# Designing a nanobody against a Streptomyces XRE family transcriptional regulator

Target sequence: MRPKYPKHRLVSPDLLKLLMKRTGTGREVSVRDLADIVGVPHQTIGHLTAGTRIDVDGGLAHRIAAAIGVDDAILWIPVQRAGLMLLGAAADDRTTADPQATVA

Starting nanobody, numbered sequentially along the chain: QVQLVESGGGLVQAGGTLKLSCAASGSISGIVIMAWYRQAPGKQRELVASIILDDLIKYADSVKGRFTISKDNAENTLYLRMNSLKPEDTAVYYCKALDIDGRRISHYWGQGTQVTVSS

Folding the sequences together gives this model.
């Protein structure tokens, strides 16, 4: 598996849900609305808001941040070569704890 | 409306320490993110550190282990303690608040404080 962009991990499903209720237009953006805007199945967004699958391709991460109206770095943390580096813990999404993904 | 006032920048020798402050005032109950950004000459502005929902702390890889973000909720002041400073940390540092009180996402910025690290 070779992603076109490095994988990115959502830093907070709670933040994403909160920001979906308060877009730059003042209109709520539903899971289906966001999925349509960024061009993915709605369950992809559903997994992000539920916190069950929170790693996405960097291109999708950018499109989500742009649709919400925030910088990529607010919502996402880069996860360097996630397919090569399976950590038994979620430690690298808390403080960039895994040396290859976040300390490099 | 949110007002952000930064202080604490200056000239410091490599290996040194600085502490930046950002006092927030106004209608601050809707703030969900406070963050430090920096912009070096000729470069794009970058996120340095953020506090999300008064809980989750995130750092840029380039500053992790050297910088500490914190917030004093009684004083509504965001801090950035910068240790082991390097010449590449030289930049204008900006405080940012992201506010959702109302019908839209609002972005507030301070005016910036210069940090210069000499070798």

All structures and binding outcomes here are computer predictions, not measurements.

## The loops facing target R22 and its surroundings

Which binds more strongly, G102Y+I105W or the parent sequence (the best design so far)?

Result: The parent, by a wide predicted margin. In its CDR3, the G102 backbone hydrogen-bonds to target R22, and I105 rests against target L19, R22 and T23. The variant has no reliable pose, perhaps because two large rings crowd this loop.

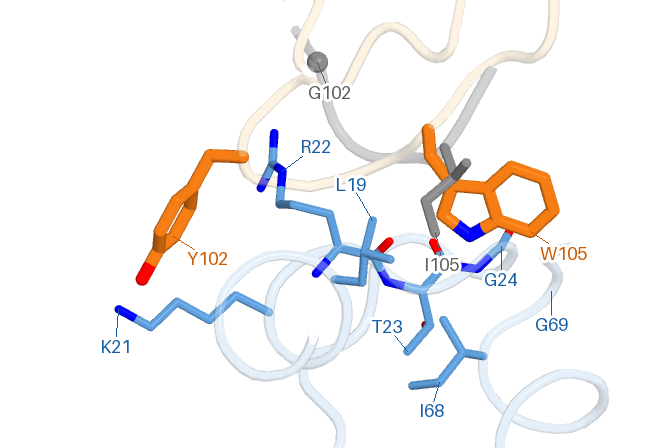
G102Y+I105W overlaid on the parent pose near target L19, R22 and T23, with old side chains gray, new ones orange and target residues blue. Here and below, any dashes link polar atoms that lie close in one sampled model; the text counts only contacts that most of the models share.

True or false: I100M+R103L+R104G strengthens binding.

Result: False; predicted binding is much weaker. Binder I100 lies against target L18 and R22, while both arginines only graze the target. The variant cannot be placed with confidence, leaving the cause open.

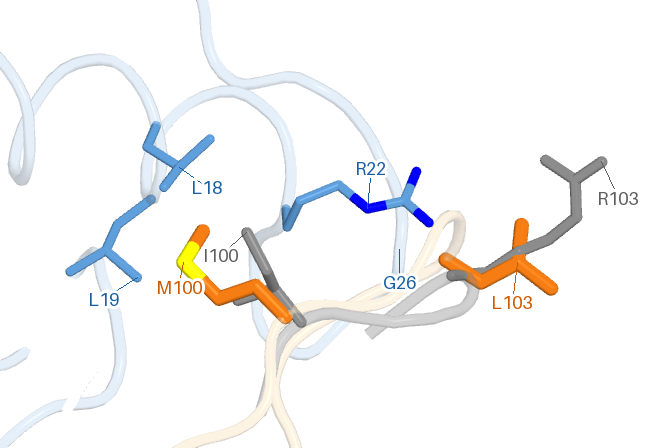
I100M+R103L overlaid on the parent pose near target L18, R22 and G26.

How does binding fare with L53I+K58T+G102N?

Result: It is predicted to be badly impaired. In CDR2, L53 meets target D14 and L15, while K58 touches target I77 and hydrogen-bonds to the backbone of target A73 and W76. Those contacts and the G102 bond are all at stake, and no dependable pose emerges.

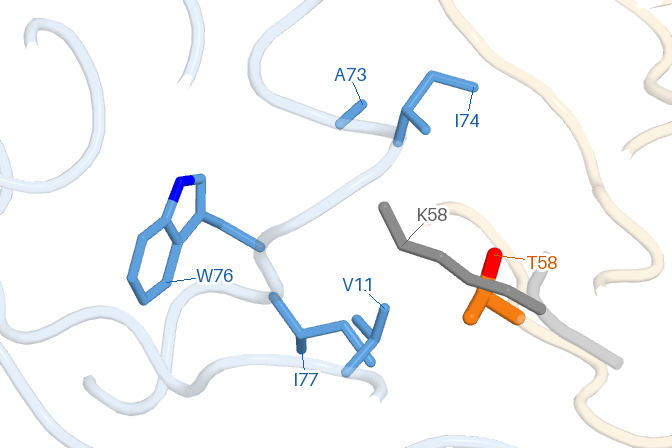
K58T near target A73, W76 and I77.

Is L98I+I105M a favourable change?

Result: It is predicted to be neutral. The pose shifts, and binder M105 keeps target L19 and R22 but loses T23. Binder I98 brushes target V70 and no longer L19. These similarly hydrophobic replacements seem tolerable.

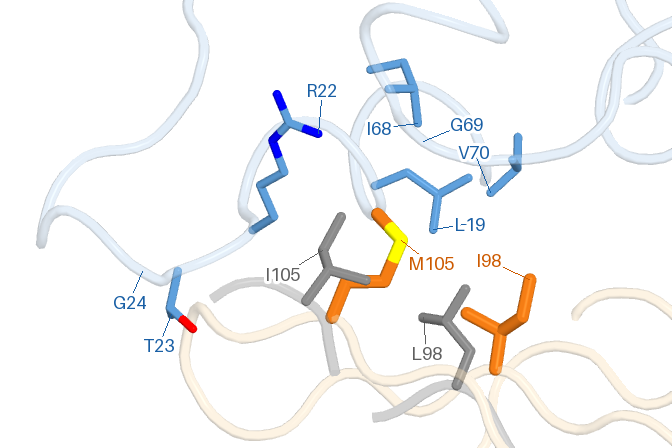
L98I+I105M near target L19, R22 and V70.

Does K58F+R103W make a better or a worse binder?

Result: A much worse one, as modelled. Phenylalanine cannot make the side-chain hydrogen bonds of binder K58, and tryptophan adds bulk at a marginal contact. Without a trustworthy pose, neither can be singled out.

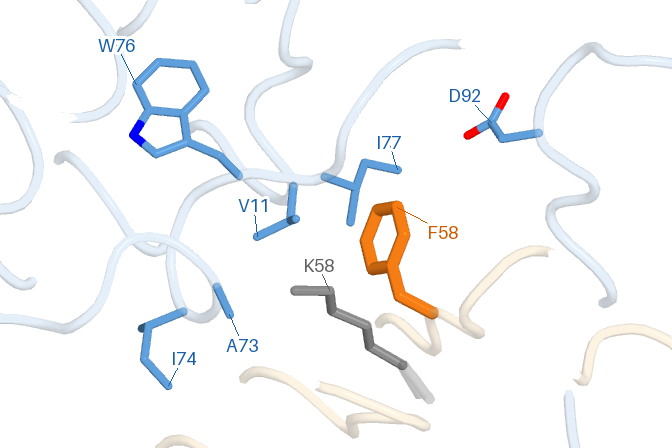
K58F near target A73, W76 and I77.

Does binding get worse or better with G102N+R103L?

Result: Neither, the prediction suggests. In a shifted pose, binder N102 loses the bond to target R22, and L103 stays peripheral. That bond seems dispensable here, hinting that the earlier loss with G102N owes more to L53I or K58T.

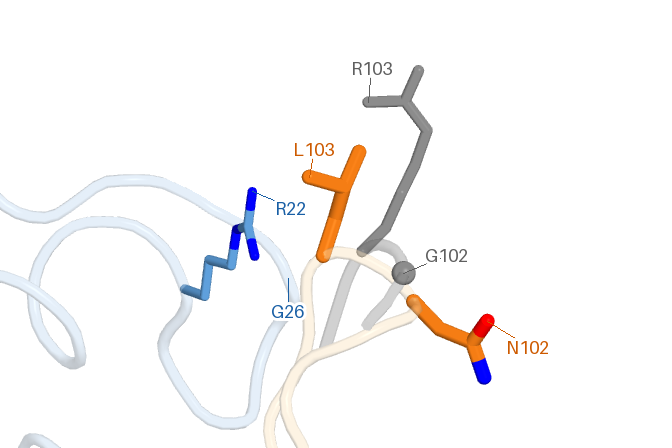
G102N+R103L near target R22 and G26.

## The loops facing target V11, L15 and I77

Which ranks higher, I52V+L56M or the parent sequence?

Result: The parent is predicted to bind far more strongly. Its I52 contacts target L15, and its L56 contacts target V11. Both replacements are hydrophobic, yet the pose becomes uncertain, so shape may matter too.

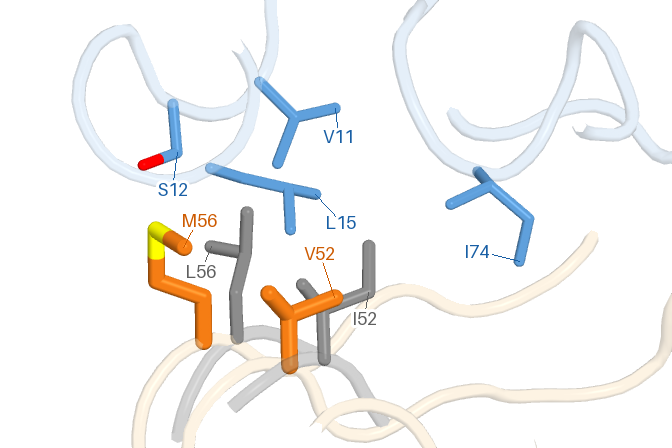
I52V+L56M near target V11, S12 and L15.

True or false: K58H+R103F improves binding.

Result: False; computed binding is essentially unchanged. The pose moves, and binder H58 keeps target I77 without the lysine's hydrogen bonds, suggesting these are not essential. Binder F103 makes only glancing contact.

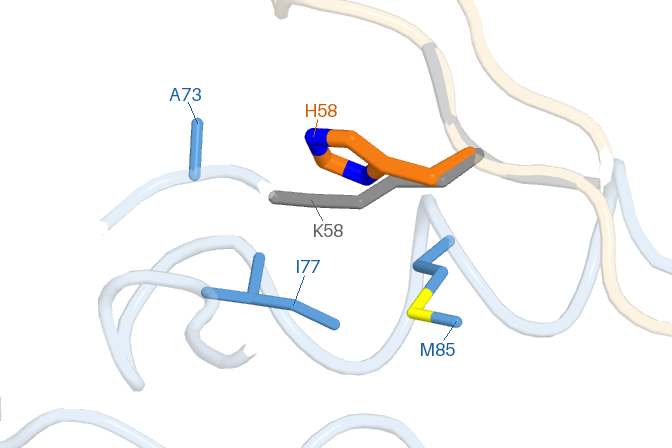
K58H near target A73 and I77, with the parent overlaid on the new pose.

What is the outcome of I33F+L56F?

Result: Predicted binding is severely impaired. In CDR1, I33 sits against target L15 and I74, while CDR2's L56 meets target V11. Rings may be too bulky for this patch, though there is no credible pose to confirm it.

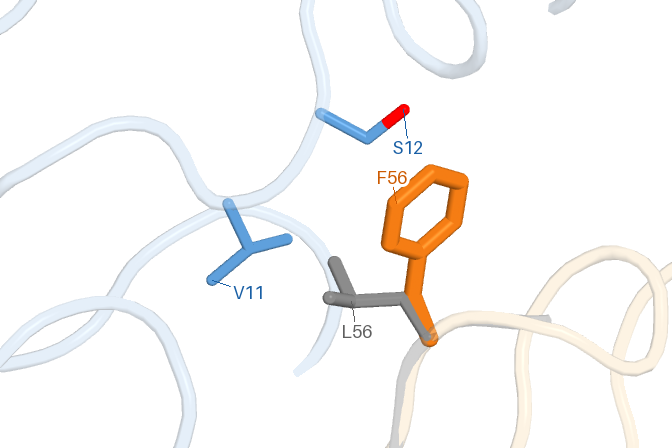
L56F overlaid on the parent pose near target V11 and S12.

Would you call V32M+K58Y favourable?

Result: No, it is predicted to be strongly unfavourable. A longer chain replaces binder V32 beside target L15, and a large ring replaces K58 beside target I77. The binder finds no clear placement, so crowding is only a guess.

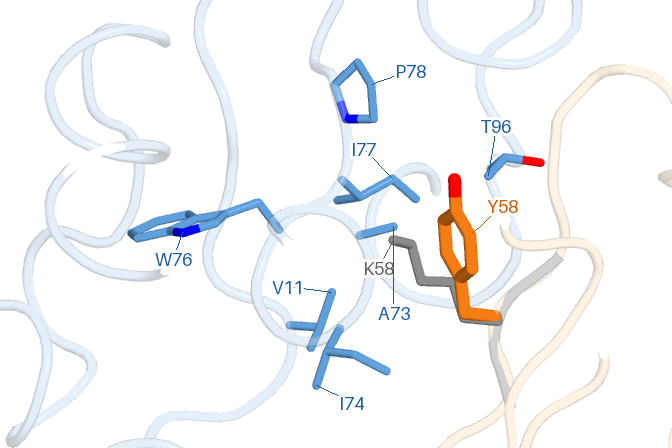
K58Y overlaid on the parent pose near target A73, W76 and I77.

Is the binder better or worse with L53N+R104T+I105F?

Result: Far worse, by prediction. Binder position 53 turns polar beside target L15, 104 loses its charge, and 105 gains a ring beside target L19. The pose is too uncertain to separate these effects.

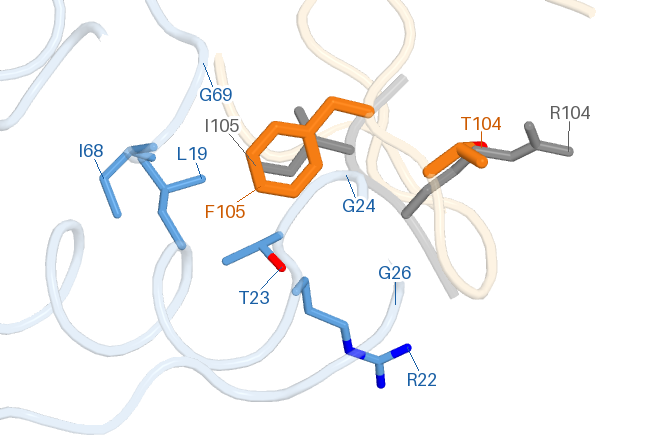
R104T+I105F near target L19, R22 and G24.

Which way does L53W+L98I+R103K move binding?

Result: Sharply downward, in the prediction, with no settled pose. L98I was tolerated earlier and R103K is conservative, so suspicion falls on the bulky tryptophan facing target D14 and L15.

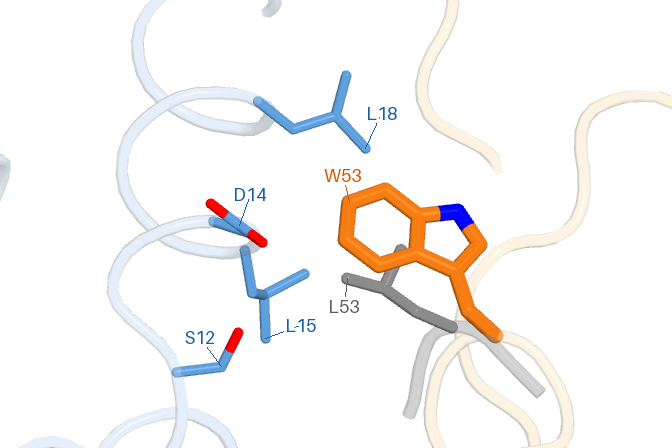
L53W overlaid on the parent pose near target D14, L15 and L18.

Which is stronger, L56I+K58V or the parent sequence?

Result: The variant appears far stronger in the model and becomes the parent. As the pose shifts, binder V58 gives up the lysine's hydrogen bonds and touches both target V11 and I77, while I56 only skims target V11 and S12. A compact hydrophobic group plausibly suits that spot better than lysine, the larger rings or the similarly sized but polar threonine, though neither substitution is tested alone.

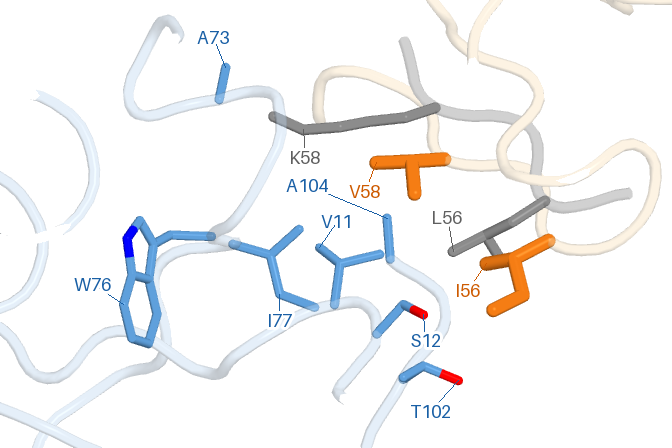
L56I+K58V near target V11, S12 and I77.

## CDR3 along target L19 to G24, and the neighbouring loops

True or false: I56D+G102A tightens binding.

Result: False; predicted binding falls steeply. The pose shifts, binder D56 retains light contact with target V11 and S12, and A102 loses glycine's slight touch on target R22. A charge beside valine may be costly, but the contacts explain little.

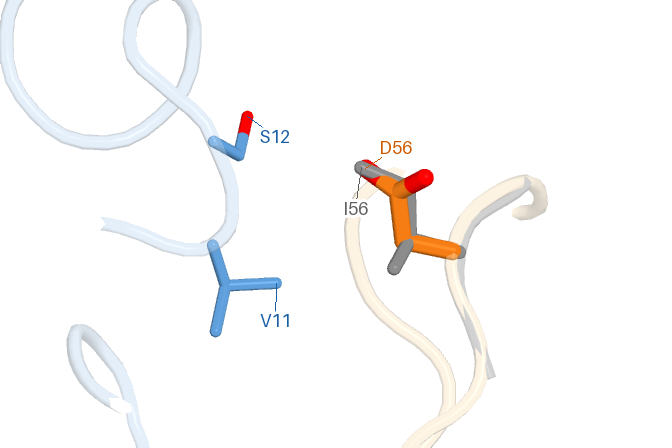
I56D near target V11 and S12, with the parent overlaid on the new pose.

How does G102Y+I105W fare on this parent sequence?

Result: Modelled binding is again greatly impaired. Binder I105 now lies against target L19 and I68, and G102 just reaches target R22. With both rings introduced, the pose is once more unresolved.

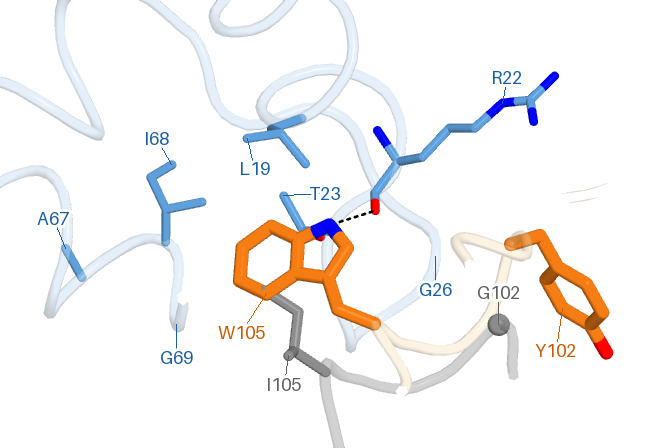
G102Y+I105W near target L19, R22 and I68.

Is I52L+G102T a helpful change?

Result: No, it is predicted to be very unfavourable. Binder L52 still meets target V11 and L15, T102 still grazes target R22, and the shifted pose even adds a backbone bond from binder R103 to target G26. These contacts do not account for the loss.

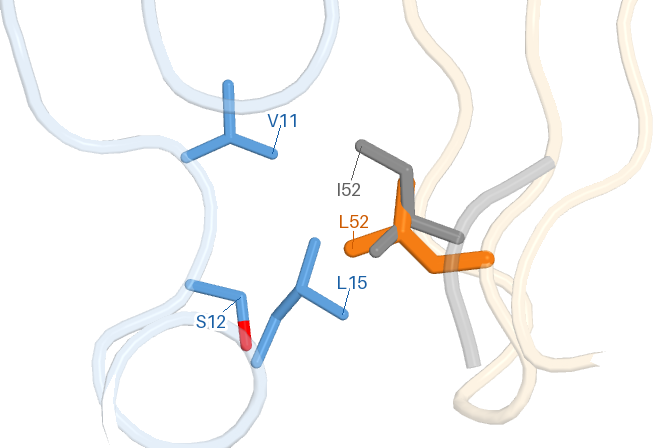
I52L near target V11 and L15, with the parent overlaid on the new pose.

Does I33V+I100L+I105H give a better or a worse binder?

Result: A much better one, as predicted, and it becomes the parent. In a shifted pose, binder H105 keeps target L19 and I68 and adds T23, G24, G69 and V70. Its ring hydrogen-bonds to the backbone of target R22 and G69, and its own backbone also bonds to R22.

Binder V33 keeps target L15 and I74, L100 reaches target R22 as well as L18, and L98 settles against target L19. Histidine probably contributes by being both compact and polar, unlike the other residues tried at 105, but the three substitutions share the credit.

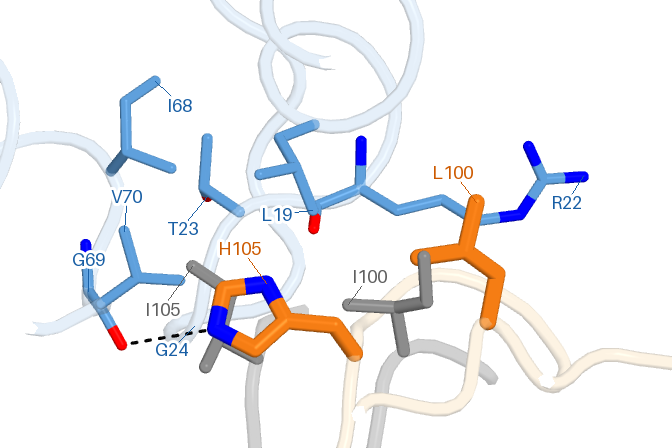
I100L+I105H near target L19, R22 and G69.

Does binding worsen or improve with L53K+L100Y?

Result: It is expected to worsen greatly. Binder L53 lies against target D14, L15 and L18, whereas K53 only brushes the first two, despite being opposite in charge to D14. Binder Y100 keeps target L18 and R22. The pose shifts, and binder H105 trades two hydrogen bonds for others. Lost hydrophobic contact at 53 is one plausible cause.

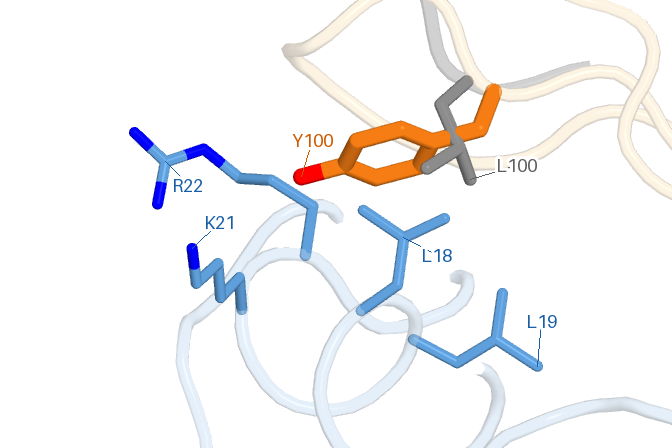
L100Y near target L18 and R22.

Which binds more strongly, G102S+S106Y or the parent sequence?

Result: The variant is predicted to be stronger and is carried forward. Binder G102 had regained its backbone bond to target R22, which S102 only touches lightly. Instead, the backbone of binder D101 bonds to R22, and binder R104 bonds to the backbone of target G24. Position 106 has no steady contact before or after, so the gain may come from loop shape.

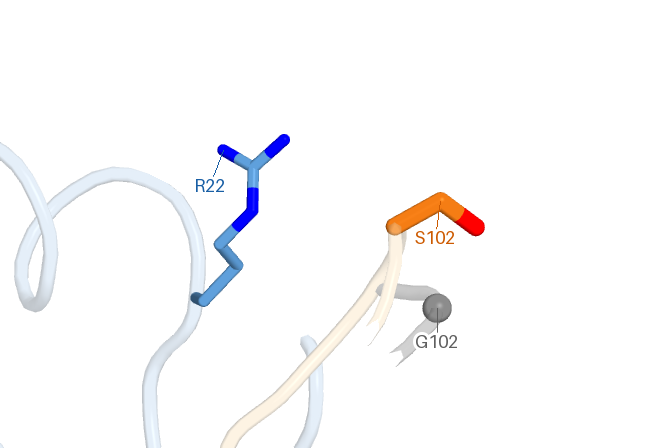
G102S near target R22, with the parent overlaid on the new pose.

## What this target wants from a binder

The best design carries I33V+L56I+K58V+I100L+G102S+I105H+S106Y. It has a confidently modelled interface and is predicted to bind far better than the starting nanobody.

Final sequence: QVQLVESGGGLVQAGGTLKLSCAASGSISGIVVMAWYRQAPGKQRELVASIILDDIIVYADSVKGRFTISKDNAENTLYLRMNSLKPEDTAVYYCKALDLDSRRHYHYWGQGTQVTVSS

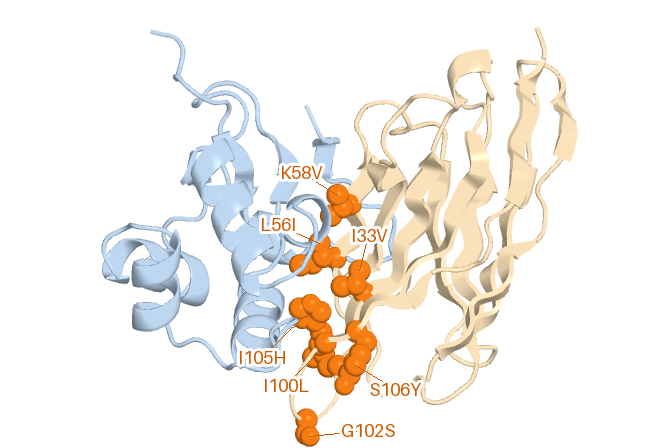
The final complex, with the target pale blue, the binder pale orange and side chains that differ from the start as orange spheres.

The predictions favor modest aliphatic side chains over the target's hydrophobic patch. Binder V32, V33, I52 and L53 gather around target L15, and V58 spans target V11 and I77, with I56 alongside at target S12.

In CDR3, they favor leucines at 98 and 100, against target L19, V70 and R22, and histidine at 105, bonding to the backbone of target R22, G24 and G69. Binder D101, R104 and H107 add hydrogen bonds along this stretch. Nearby, target D71 takes a hydrogen bond from binder Y37 and a salt bridge from binder K96.

The predictions argue against replacing binder I52 or L53, putting a charge at 56, or placing phenylalanine, tyrosine or tryptophan at 33, 56, 58, 100, 102 or 105. Every design with such a substitution ranks far lower, though each also carries other changes, so these cautions are inferences.